# A nanobody against a DUF302 protein

A lone lysine stands among the aspartates and glutamates of this binding site, where a helix runs beside a set of strands. The target is a DUF302 domain-containing protein from unclassified Gammaproteobacteria, and the sequence may cover just one domain of it.

Target: MLFCLLPNSVLAENIDAQFKPLKTGGAWVYSVKAEFDDVKDSVVEAIESRGMVISYVSHAESMLARTASTIGGKVVYSDAEVLLFCKANLAHRLVEANPHNLVLCPYAMSVYALADEPARIYVGIRAPQTKVAEYRAVHDLLVGVIVEALAEQ

Starting nanobody: QVQLQESGGGLVQPGGSLRLSCAASGRGFSVYPMGWFRQAPGKGREFVASISWLDGTTDYTDSVKGRFTISRDNAKNTMYLQMNNLKPEDTATYYCARPRRSYPSRLESEYRHWGQGTQVTVSS

Here is the predicted structure of the unmutated complex.
Amino acid sequence: MLFCLLPNSVLAENIDAQFKPLKTGGAWVYSVKAEFDDVKDSVVEAIESRGMVISYVSHAESMLARTASTIGGKVVYSDAEVLLFCKANLAHRLVEANPHNLVLCPYAMSVYALADEPARIYVGIRAPQTKVAEYRAVHDLLVGVIVEALAEQ
Amino acid sequence: QVQLQESGGGLVQPGGSLRLSCAASGRGFSVYPMGWFRQAPGKGREFVASISWLDGTTDYTDSVKGRFTISRDNAKNTMYLQMNNLKPEDTATYYCARPRRSYPSRLESEYRHWGQGTQVTVSS
Repeated sequence: MLFCLLPNSVLAENIDAQFKPLKTGGAWVYSVKAEFDDVKDSVVEAIESRGMVISYVSHAESMLARTASTIGGKVVYSDAEVLLFCKANLAHRLVEANPHNLVLCPYAMSVYALADEPARIYVGIRAPQTKVAEYRAVHDLLVGVIVEALAEQ
Repeated sequence: QVQLQESGGGLVQPGGSLRLSCAASGRGFSVYPMGWFRQAPGKGREFVASISWLDGTTDYTDSVKGRFTISRDNAKNTMYLQMNNLKPEDTATYYCARPRRSYPSRLESEYRHWGQGTQVTVSS
């Protein structure tokens, strides 16, 4: 917290106080009533406006739906996609501190809806890795993305 | 908000060519496939072609394979449909569309955002 009155870390803390996650298992999960693609669009814009490129989108709902009857599984989601992306300077800091921090890259942000409540859209990330000091900046970035995206709803 | 605008339609004789464009404004569509649909008078809207975002994989309805080529320019947020060897049966209003999910589909119901359409008429 060494930045002036408008540093990103101060803005992220103020925005975070406006939206509180459900902290469950290894995840922080935020939600809003909206359309799936409207939330995803806002998340994508918040990522890209911070100079990041989305390298892949995992189609988790499609994969799980295709296999559900074969393995006796249940359909859990009406929509579920995972955005994969990194911020180059933070990725360099992570791996320079410890090369095994590679397992924390790329960042994954999940956007999904439950089959029994499709109008409630979740945006989730992994709980912060508190044992890796360099990850704090990553976590703050990810929370900033989520809160900005949800505020547009 | 996503806004889609088609252009490039017109009147052309059989065997001719047209190039349709679909410009997206507002939100980027860098994580979305895009699709073309068409609707002839008195008929339902049918799938024509789609193109994936990441690897550019294409899909075509059988009646246009080998004649139509879909492409996209992600830097310009624009999708194209090159239509060659046009036939009277290709006469329709052509729509570009973006689905709600980030994977391609032939199903009209998966597409939430639509352009206003551009008329293509193939007539002697």

All structures and binding effects here are computed predictions, not measurements, and may be mistaken. Numbering is sequential along each chain and follows no antibody scheme. Every mutation is in the nanobody, the binder, and each step is compared with the working design, the best one so far.

## The strands and the helix's acidic end

Problem: What does S102K, in CDR3, do to the starting design?

Solution: It ranks far lower and is dropped. Binder Ser102 hydrogen-bonds to target Lys40 and Glu81, rests against Val57, and reaches His59 and Glu81 through its backbone. With lysine, no reliable pose emerges. A long, positive side chain probably fits poorly so close to target Lys40.

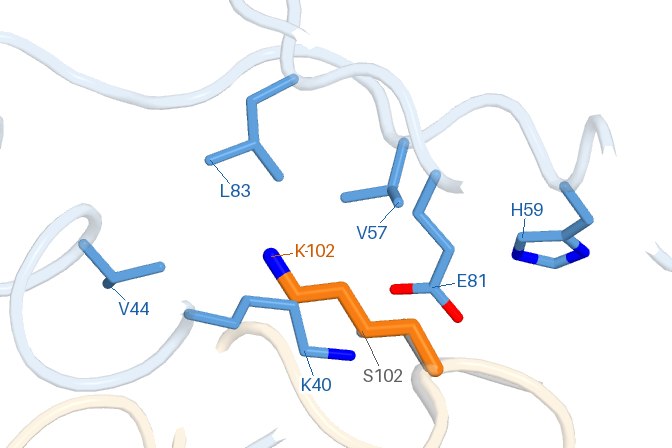
S102K laid onto the earlier pose near target Lys40, Val57, His59 and Glu81, with the old side chain gray, the new one orange and the target's residues blue. The close-ups each come from a single predicted structure, whose polar contacts are dashed; only those that persist from model to model count as bonds in the text.

Problem: How do L54A in CDR2 and R112Q in CDR3 fare together?

Solution: They are expected to hurt badly. Binder Leu54 lies against target Tyr56, while binder Arg112 rests by target Glu35 and forms salt bridges with Asp37 and Asp38. The variant cannot be placed confidently. Lost charge pairing is a plausible cause, though the smaller alanine may contribute.

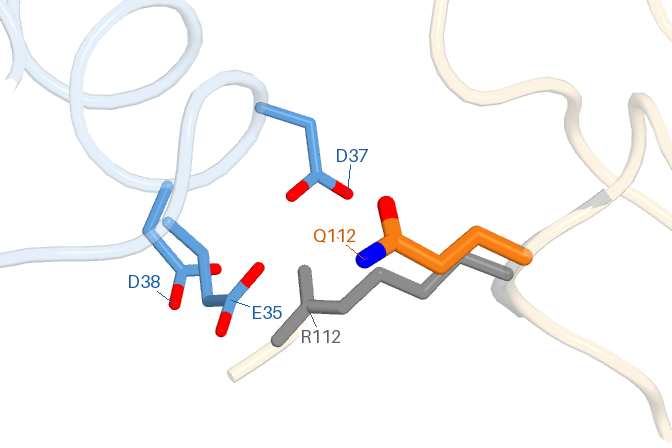
R112Q beside target Glu35, Asp37 and Asp38.

Problem: What about F29L in CDR1 with Y103R in CDR3?

Solution: The pair ranks higher and enters the working design. Binder Arg103 keeps the tyrosine's contact with target His59 and extends to Ser62, although binder Ser102 loses its backbone bond to His59. Position 29 makes no lasting target contact either way. Arginine's reach and charge may suit this acidic neighborhood, but neither mutation is tested alone.

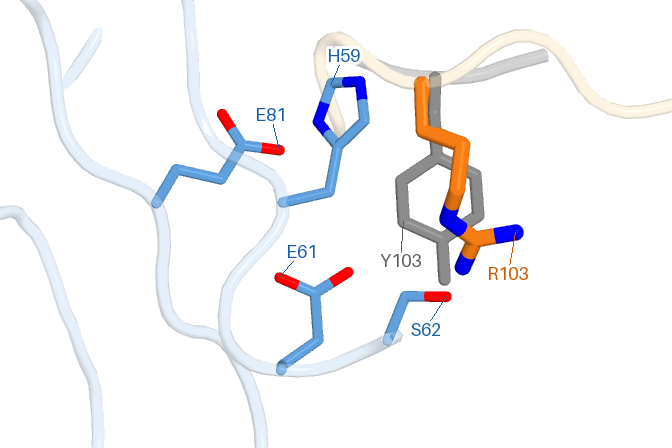
Y103R among target His59, Glu61, Ser62 and Glu81.

## The helix face and its neighboring strands

Problem: What follows from S30P in CDR1 and H113F in CDR3?

Solution: A large drop in rank follows, and the pose becomes uncertain. Binder Ser30 hydrogen-bonds to target Glu48, and binder His113 to target Asp37. Neither new side chain can donate such a bond, and proline also constrains the backbone. Either mutation could be responsible.

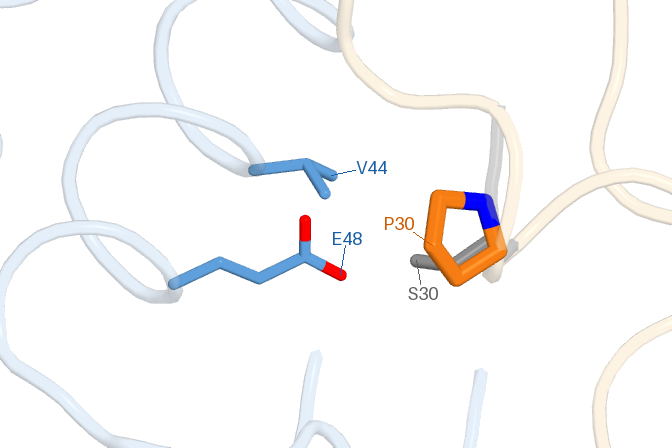
S30P near target Val44 and Glu48.

Problem: How does S102Q, a polar but uncharged substitution, compare?

Solution: It ranks far lower, with no dependable pose. Glutamine could in principle replace the serine's hydrogen bonds to target Lys40 and Glu81, but it is much longer. Since lysine also fares badly here, limited space seems a better explanation than charge alone.

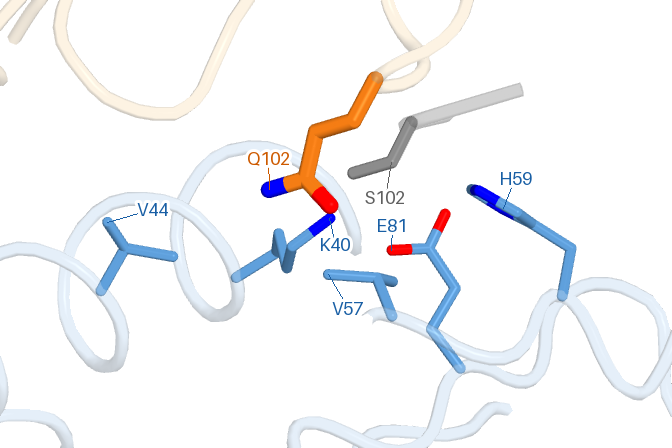
S102Q near target Lys40, Val57, His59 and Glu81.

Problem: What happens with G28R in CDR1 and R98P in CDR3?

Solution: Together they are expected to hurt greatly, and the model finds no convincing placement. Binder Gly28 only grazes target Asp41 and Val44, whereas binder Arg98 forms salt bridges with Asp37 and Asp41. Proline cannot make those bridges, and a bulky residue replacing glycine may distort CDR1.

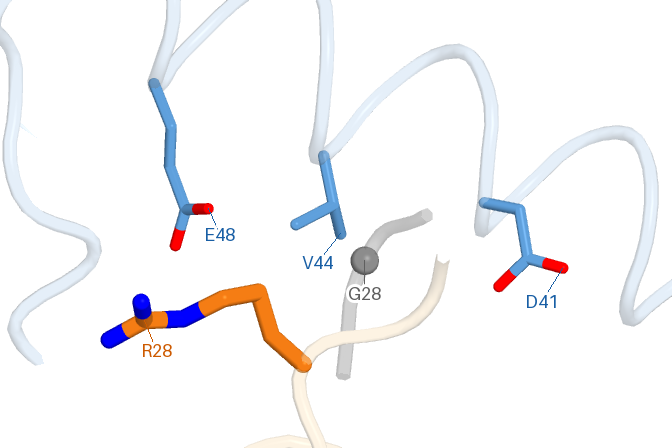
G28R near target Asp41, Val44 and Glu48.

Problem: Do R27K and M34L, both in CDR1, change the ranking?

Solution: Yes, they rank higher, and both are carried forward. Like the arginine, binder Lys27 lies along target Asp41 and Glu45 and forms a salt bridge with Glu152. Position 34 has no persistent target contact before or after. The contacts do not explain this gain.

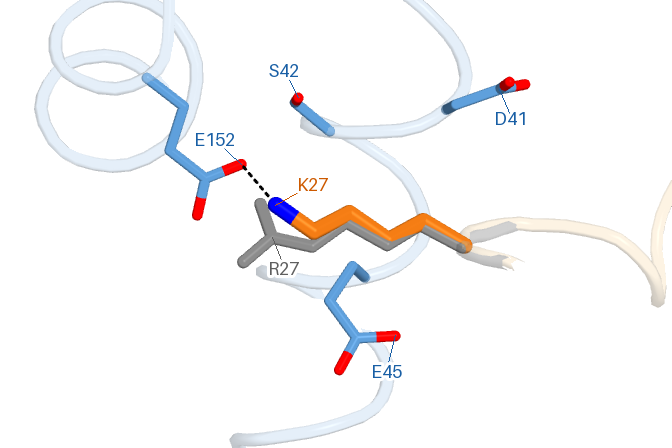
R27K beside target Asp41, Ser42, Glu45 and Glu152.

Problem: Where do L54F in CDR2 and R103K in CDR3 leave the design?

Solution: It ranks about the same, so neither is adopted. Binder Phe54 meets target Tyr56 as leucine does. Binder Lys103 keeps the contact with target His59 and the hydrogen bond now seen to Ser62, but comes near the like-charged target Arg66. Binder Trp53 shifts from target Ile54 to Tyr56 and Val57, and binder Arg100 gains a backbone bond to target Lys40. Small gains and losses may cancel.

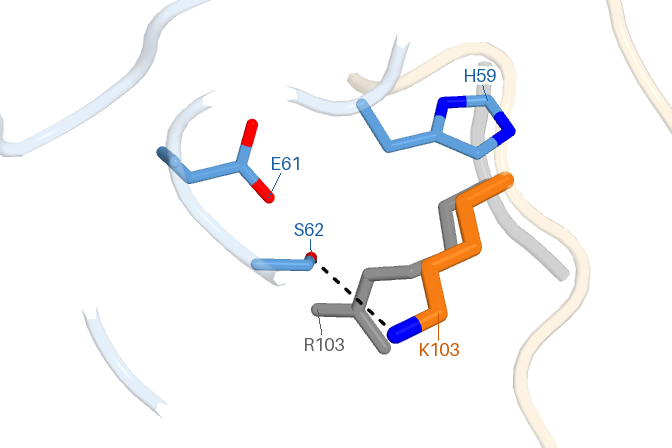
R103K near target His59, Glu61 and Ser62.

## The acidic patches and the loops that face them

Problem: What is the effect of K27H in CDR1 with R112H in CDR3?

Solution: The variant falls far down the ranking and has no trustworthy pose. Binder Lys27 pairs with target Glu152, and binder Arg112 with target Asp37 and Asp38. Histidine is shorter and mostly neutral at physiological pH, so it probably substitutes poorly at one or both positions.

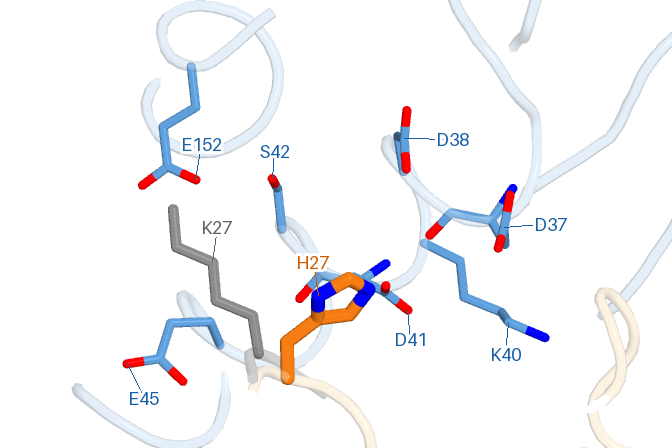
K27H laid onto the earlier pose near target Asp41, Glu45 and Glu152.

Problem: How does K27R in CDR1 do alongside R101I in CDR3?

Solution: This combination ranks far lower. Binder Arg27 keeps the salt bridge to target Glu152 and hydrogen-bonds to Ser42. Binder Ile101 touches target Phe36, but gives up the arginine's salt bridges to Glu61 and Asp79 and its hydrogen bond to the Ser78 backbone. Since earlier working designs carry Arg27, R101I is the likelier cause.

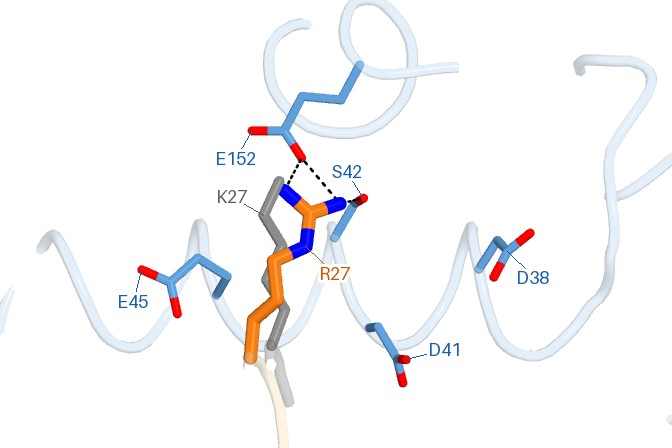
K27R near target Asp41, Ser42, Glu45 and Glu152.

Problem: What do R100K and S102G do within CDR3?

Solution: They are expected to hurt severely, leaving the pose unresolved. Binder Arg100 lies against target Asp37 and pairs with Asp79; lysine keeps the charge but changes its geometry. Glycine removes the hydroxyl that binder Ser102 offers target Lys40 and Glu81, and may loosen the loop. The effects cannot be separated.

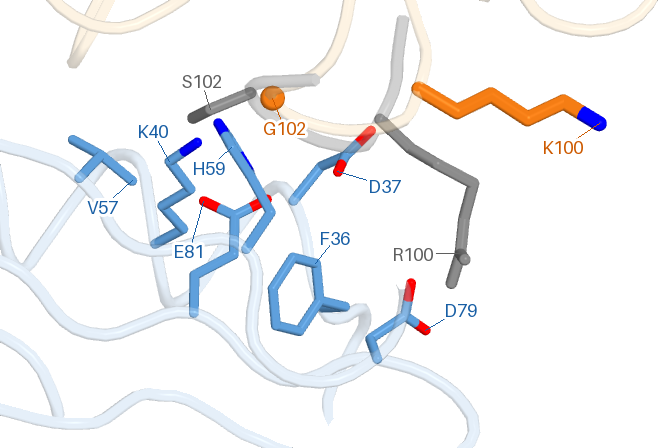
S102G and R100K near target Asp37, Lys40, Asp79 and Glu81.

Problem: What does P33A, in CDR1, do by itself?

Solution: It is expected to help and joins the working design. Neither proline nor alanine holds a contact with the target. Elsewhere, binder Arg100 gains a backbone hydrogen bond to target Lys40, and binder Trp53 leaves target Ile54. Removing proline may let the loops settle differently, though the same contact changes appeared with L54F and R103K without a gain.

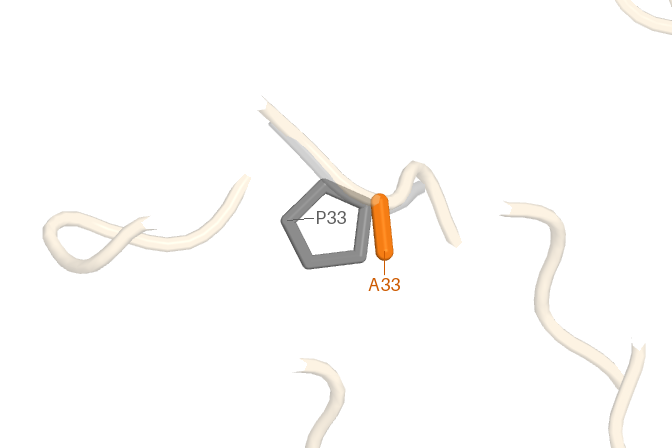
P33A, with no target residue close enough to be drawn.

Problem: How does K27Y, an aromatic substitution in CDR1, fare?

Solution: It ranks far lower, and the binder's placement becomes unreliable. Binder Lys27 runs past target Asp41 and Glu45 to pair with Glu152. A bulky, neutral ring probably suits that acidic surface less well than a flexible, charged chain.

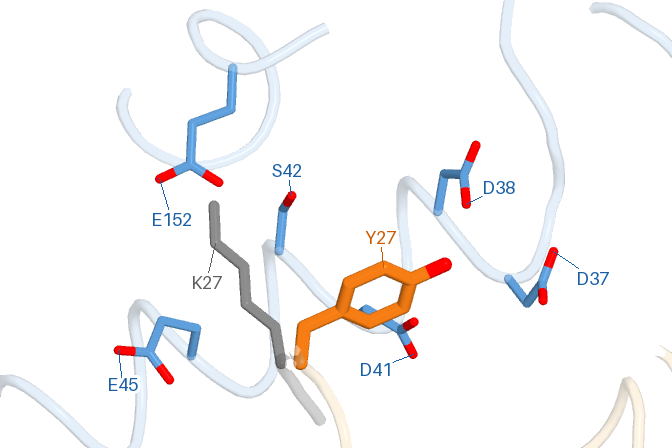
K27Y laid onto the earlier pose near target Asp41, Glu45 and Glu152.

## The rim and the center of the site

Problem: What comes of L54V in CDR2?

Solution: It ranks lower and is set aside. Binder Leu54 by now only brushes target Ile54, Ser55, Tyr56 and Val57, and the shorter valine makes no consistent contact. Reach may matter even at this rim, which fits the level result for the variant containing phenylalanine.

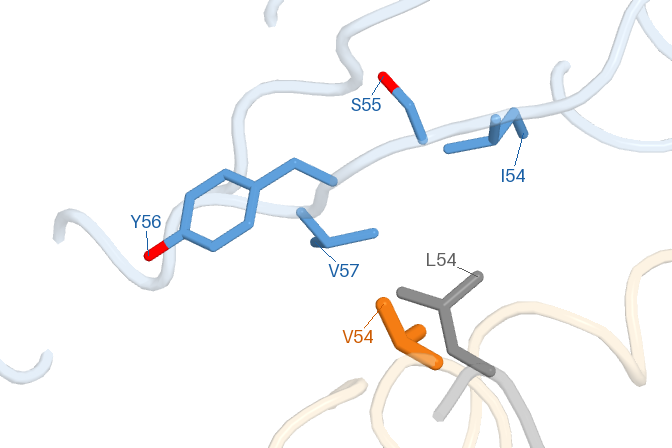
L54V near target Ile54, Ser55, Tyr56 and Val57.

Problem: What happens when G28A in CDR1 accompanies S102A in CDR3?

Solution: The pair is expected to hurt heavily, and no confident pose remains. Alanine adds a methyl where binder Gly28 skims target Asp41 and Val44. At binder position 102 it stays small but lacks the hydroxyl for target Lys40 and Glu81. That loss would fit the other results at 102, although G28A could also be at fault.

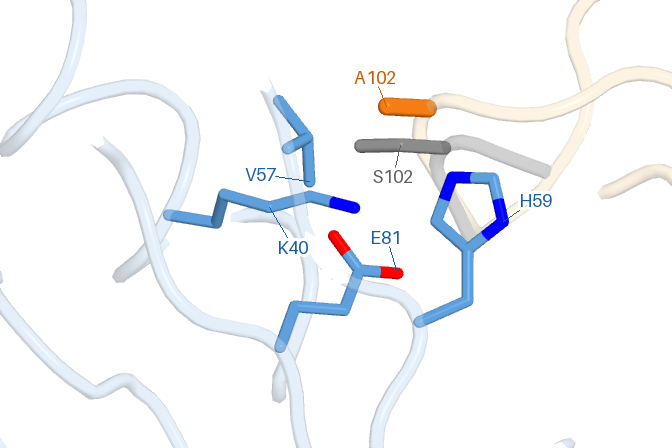
S102A laid onto the earlier pose near target Lys40, Val57, His59 and Glu81.

Problem: How do R98A and R103S, both in CDR3, compare with the working design?

Solution: They rank far below it, with an uncertain pose. Alanine cannot make binder Arg98's salt bridges to target Asp37 and Asp41. Serine is probably too short to replace binder Arg103 against target His59 and Ser62. Since the starting design docks with neutral tyrosine at 103, Arg98 may be the more important charge.

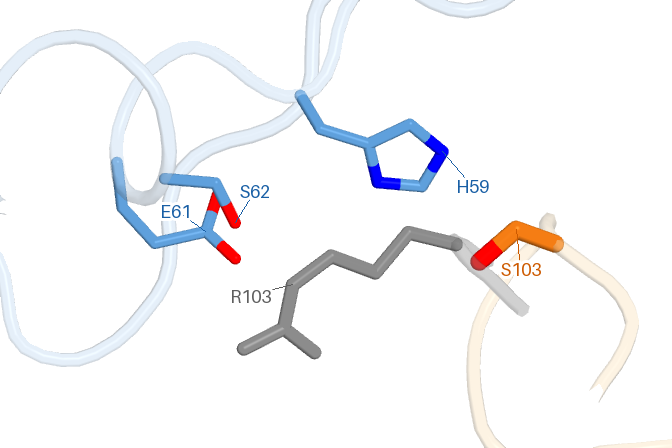
R103S near target His59, Glu61 and Ser62.

Problem: What does K27N, a small polar substitution in CDR1, bring?

Solution: It is expected to hurt considerably, and the model cannot place the binder reliably. Asparagine cannot form the lysine's salt bridge to target Glu152, and it offers less length to lay along Asp41 and Glu45.

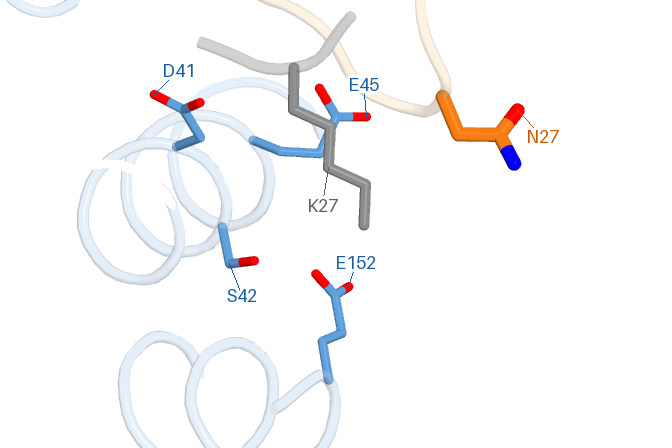
K27N laid onto the earlier pose near target Asp41, Ser42, Glu45 and Glu152.

Problem: How do K27A in CDR1 and R101K in CDR3 fare?

Solution: They rank lower and are not kept. Binder Lys101 preserves the salt bridges to target Glu61 and Asp79 and the bond to the Ser78 backbone. Binder Ala27 still touches target Asp41 and Glu45 but loses the bridge to Glu152, a plausible reason for the decline. A pose survives, so lost charge alone may not explain the larger drops with tyrosine and asparagine.

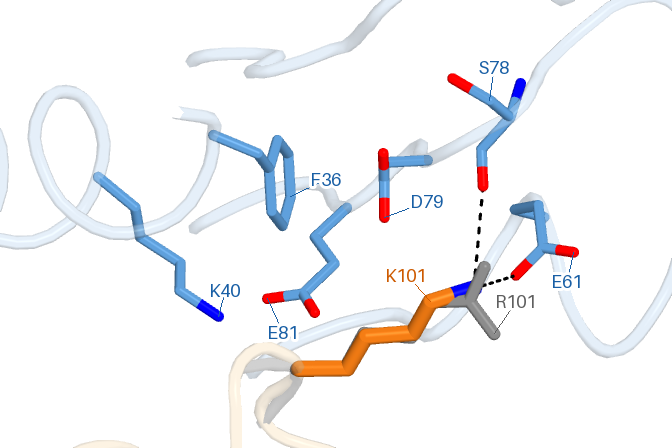
R101K near target Glu61, Ser78, Asp79 and Glu81.

## The whole interface

The best design carries R27K, F29L, P33A, M34L and Y103R. It ranks far higher than the start, and its predicted interface is confident.

Best design: QVQLQESGGGLVQPGGSLRLSCAASGKGLSVYALGWFRQAPGKGREFVASISWLDGTTDYTDSVKGRFTISRDNAKNTMYLQMNNLKPEDTATYYCARPRRSRPSRLESEYRHWGQGTQVTVSS

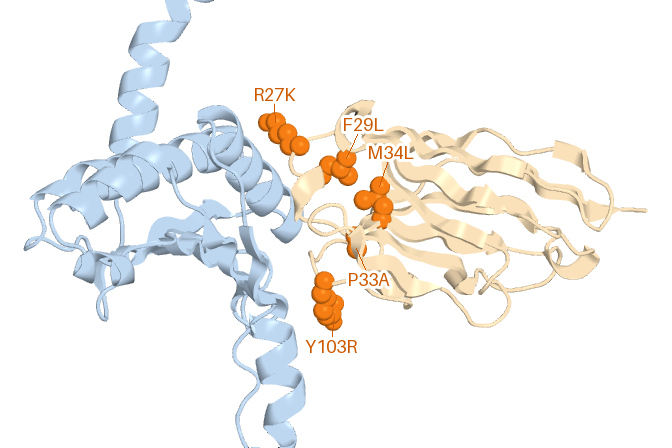
The final complex, with the target pale blue, the binder pale orange and the side chains that differ from the start as orange spheres.

The predictions favor positive side chains facing the target's acids: binder Arg98 at Asp37 and Asp41, Arg100 at Asp79, Arg101 at Glu61 and Asp79, Arg112 at Asp37 and Asp38, and Lys27 at Glu152. Evidence for the arginines comes from paired mutations, so their individual weights remain uncertain.

Between target Lys40 and Glu81, they favor a small hydrogen-bonding residue, binder Ser102, and beside target His59 and Ser62 a long one such as Arg103. Binder Ser30, Tyr32 and His113 supply hydrogen bonds to target Glu48, Asp41 and Asp37 respectively, while binder Val31 covers target Val44, Ile54 and Val57. Away from the contacts, alanine is favored over proline at binder position 33.

On these predictions, the changes to avoid in the binder are replacing Ser102, neutralizing position 27 or the salt-bridging arginines, and shortening Leu54.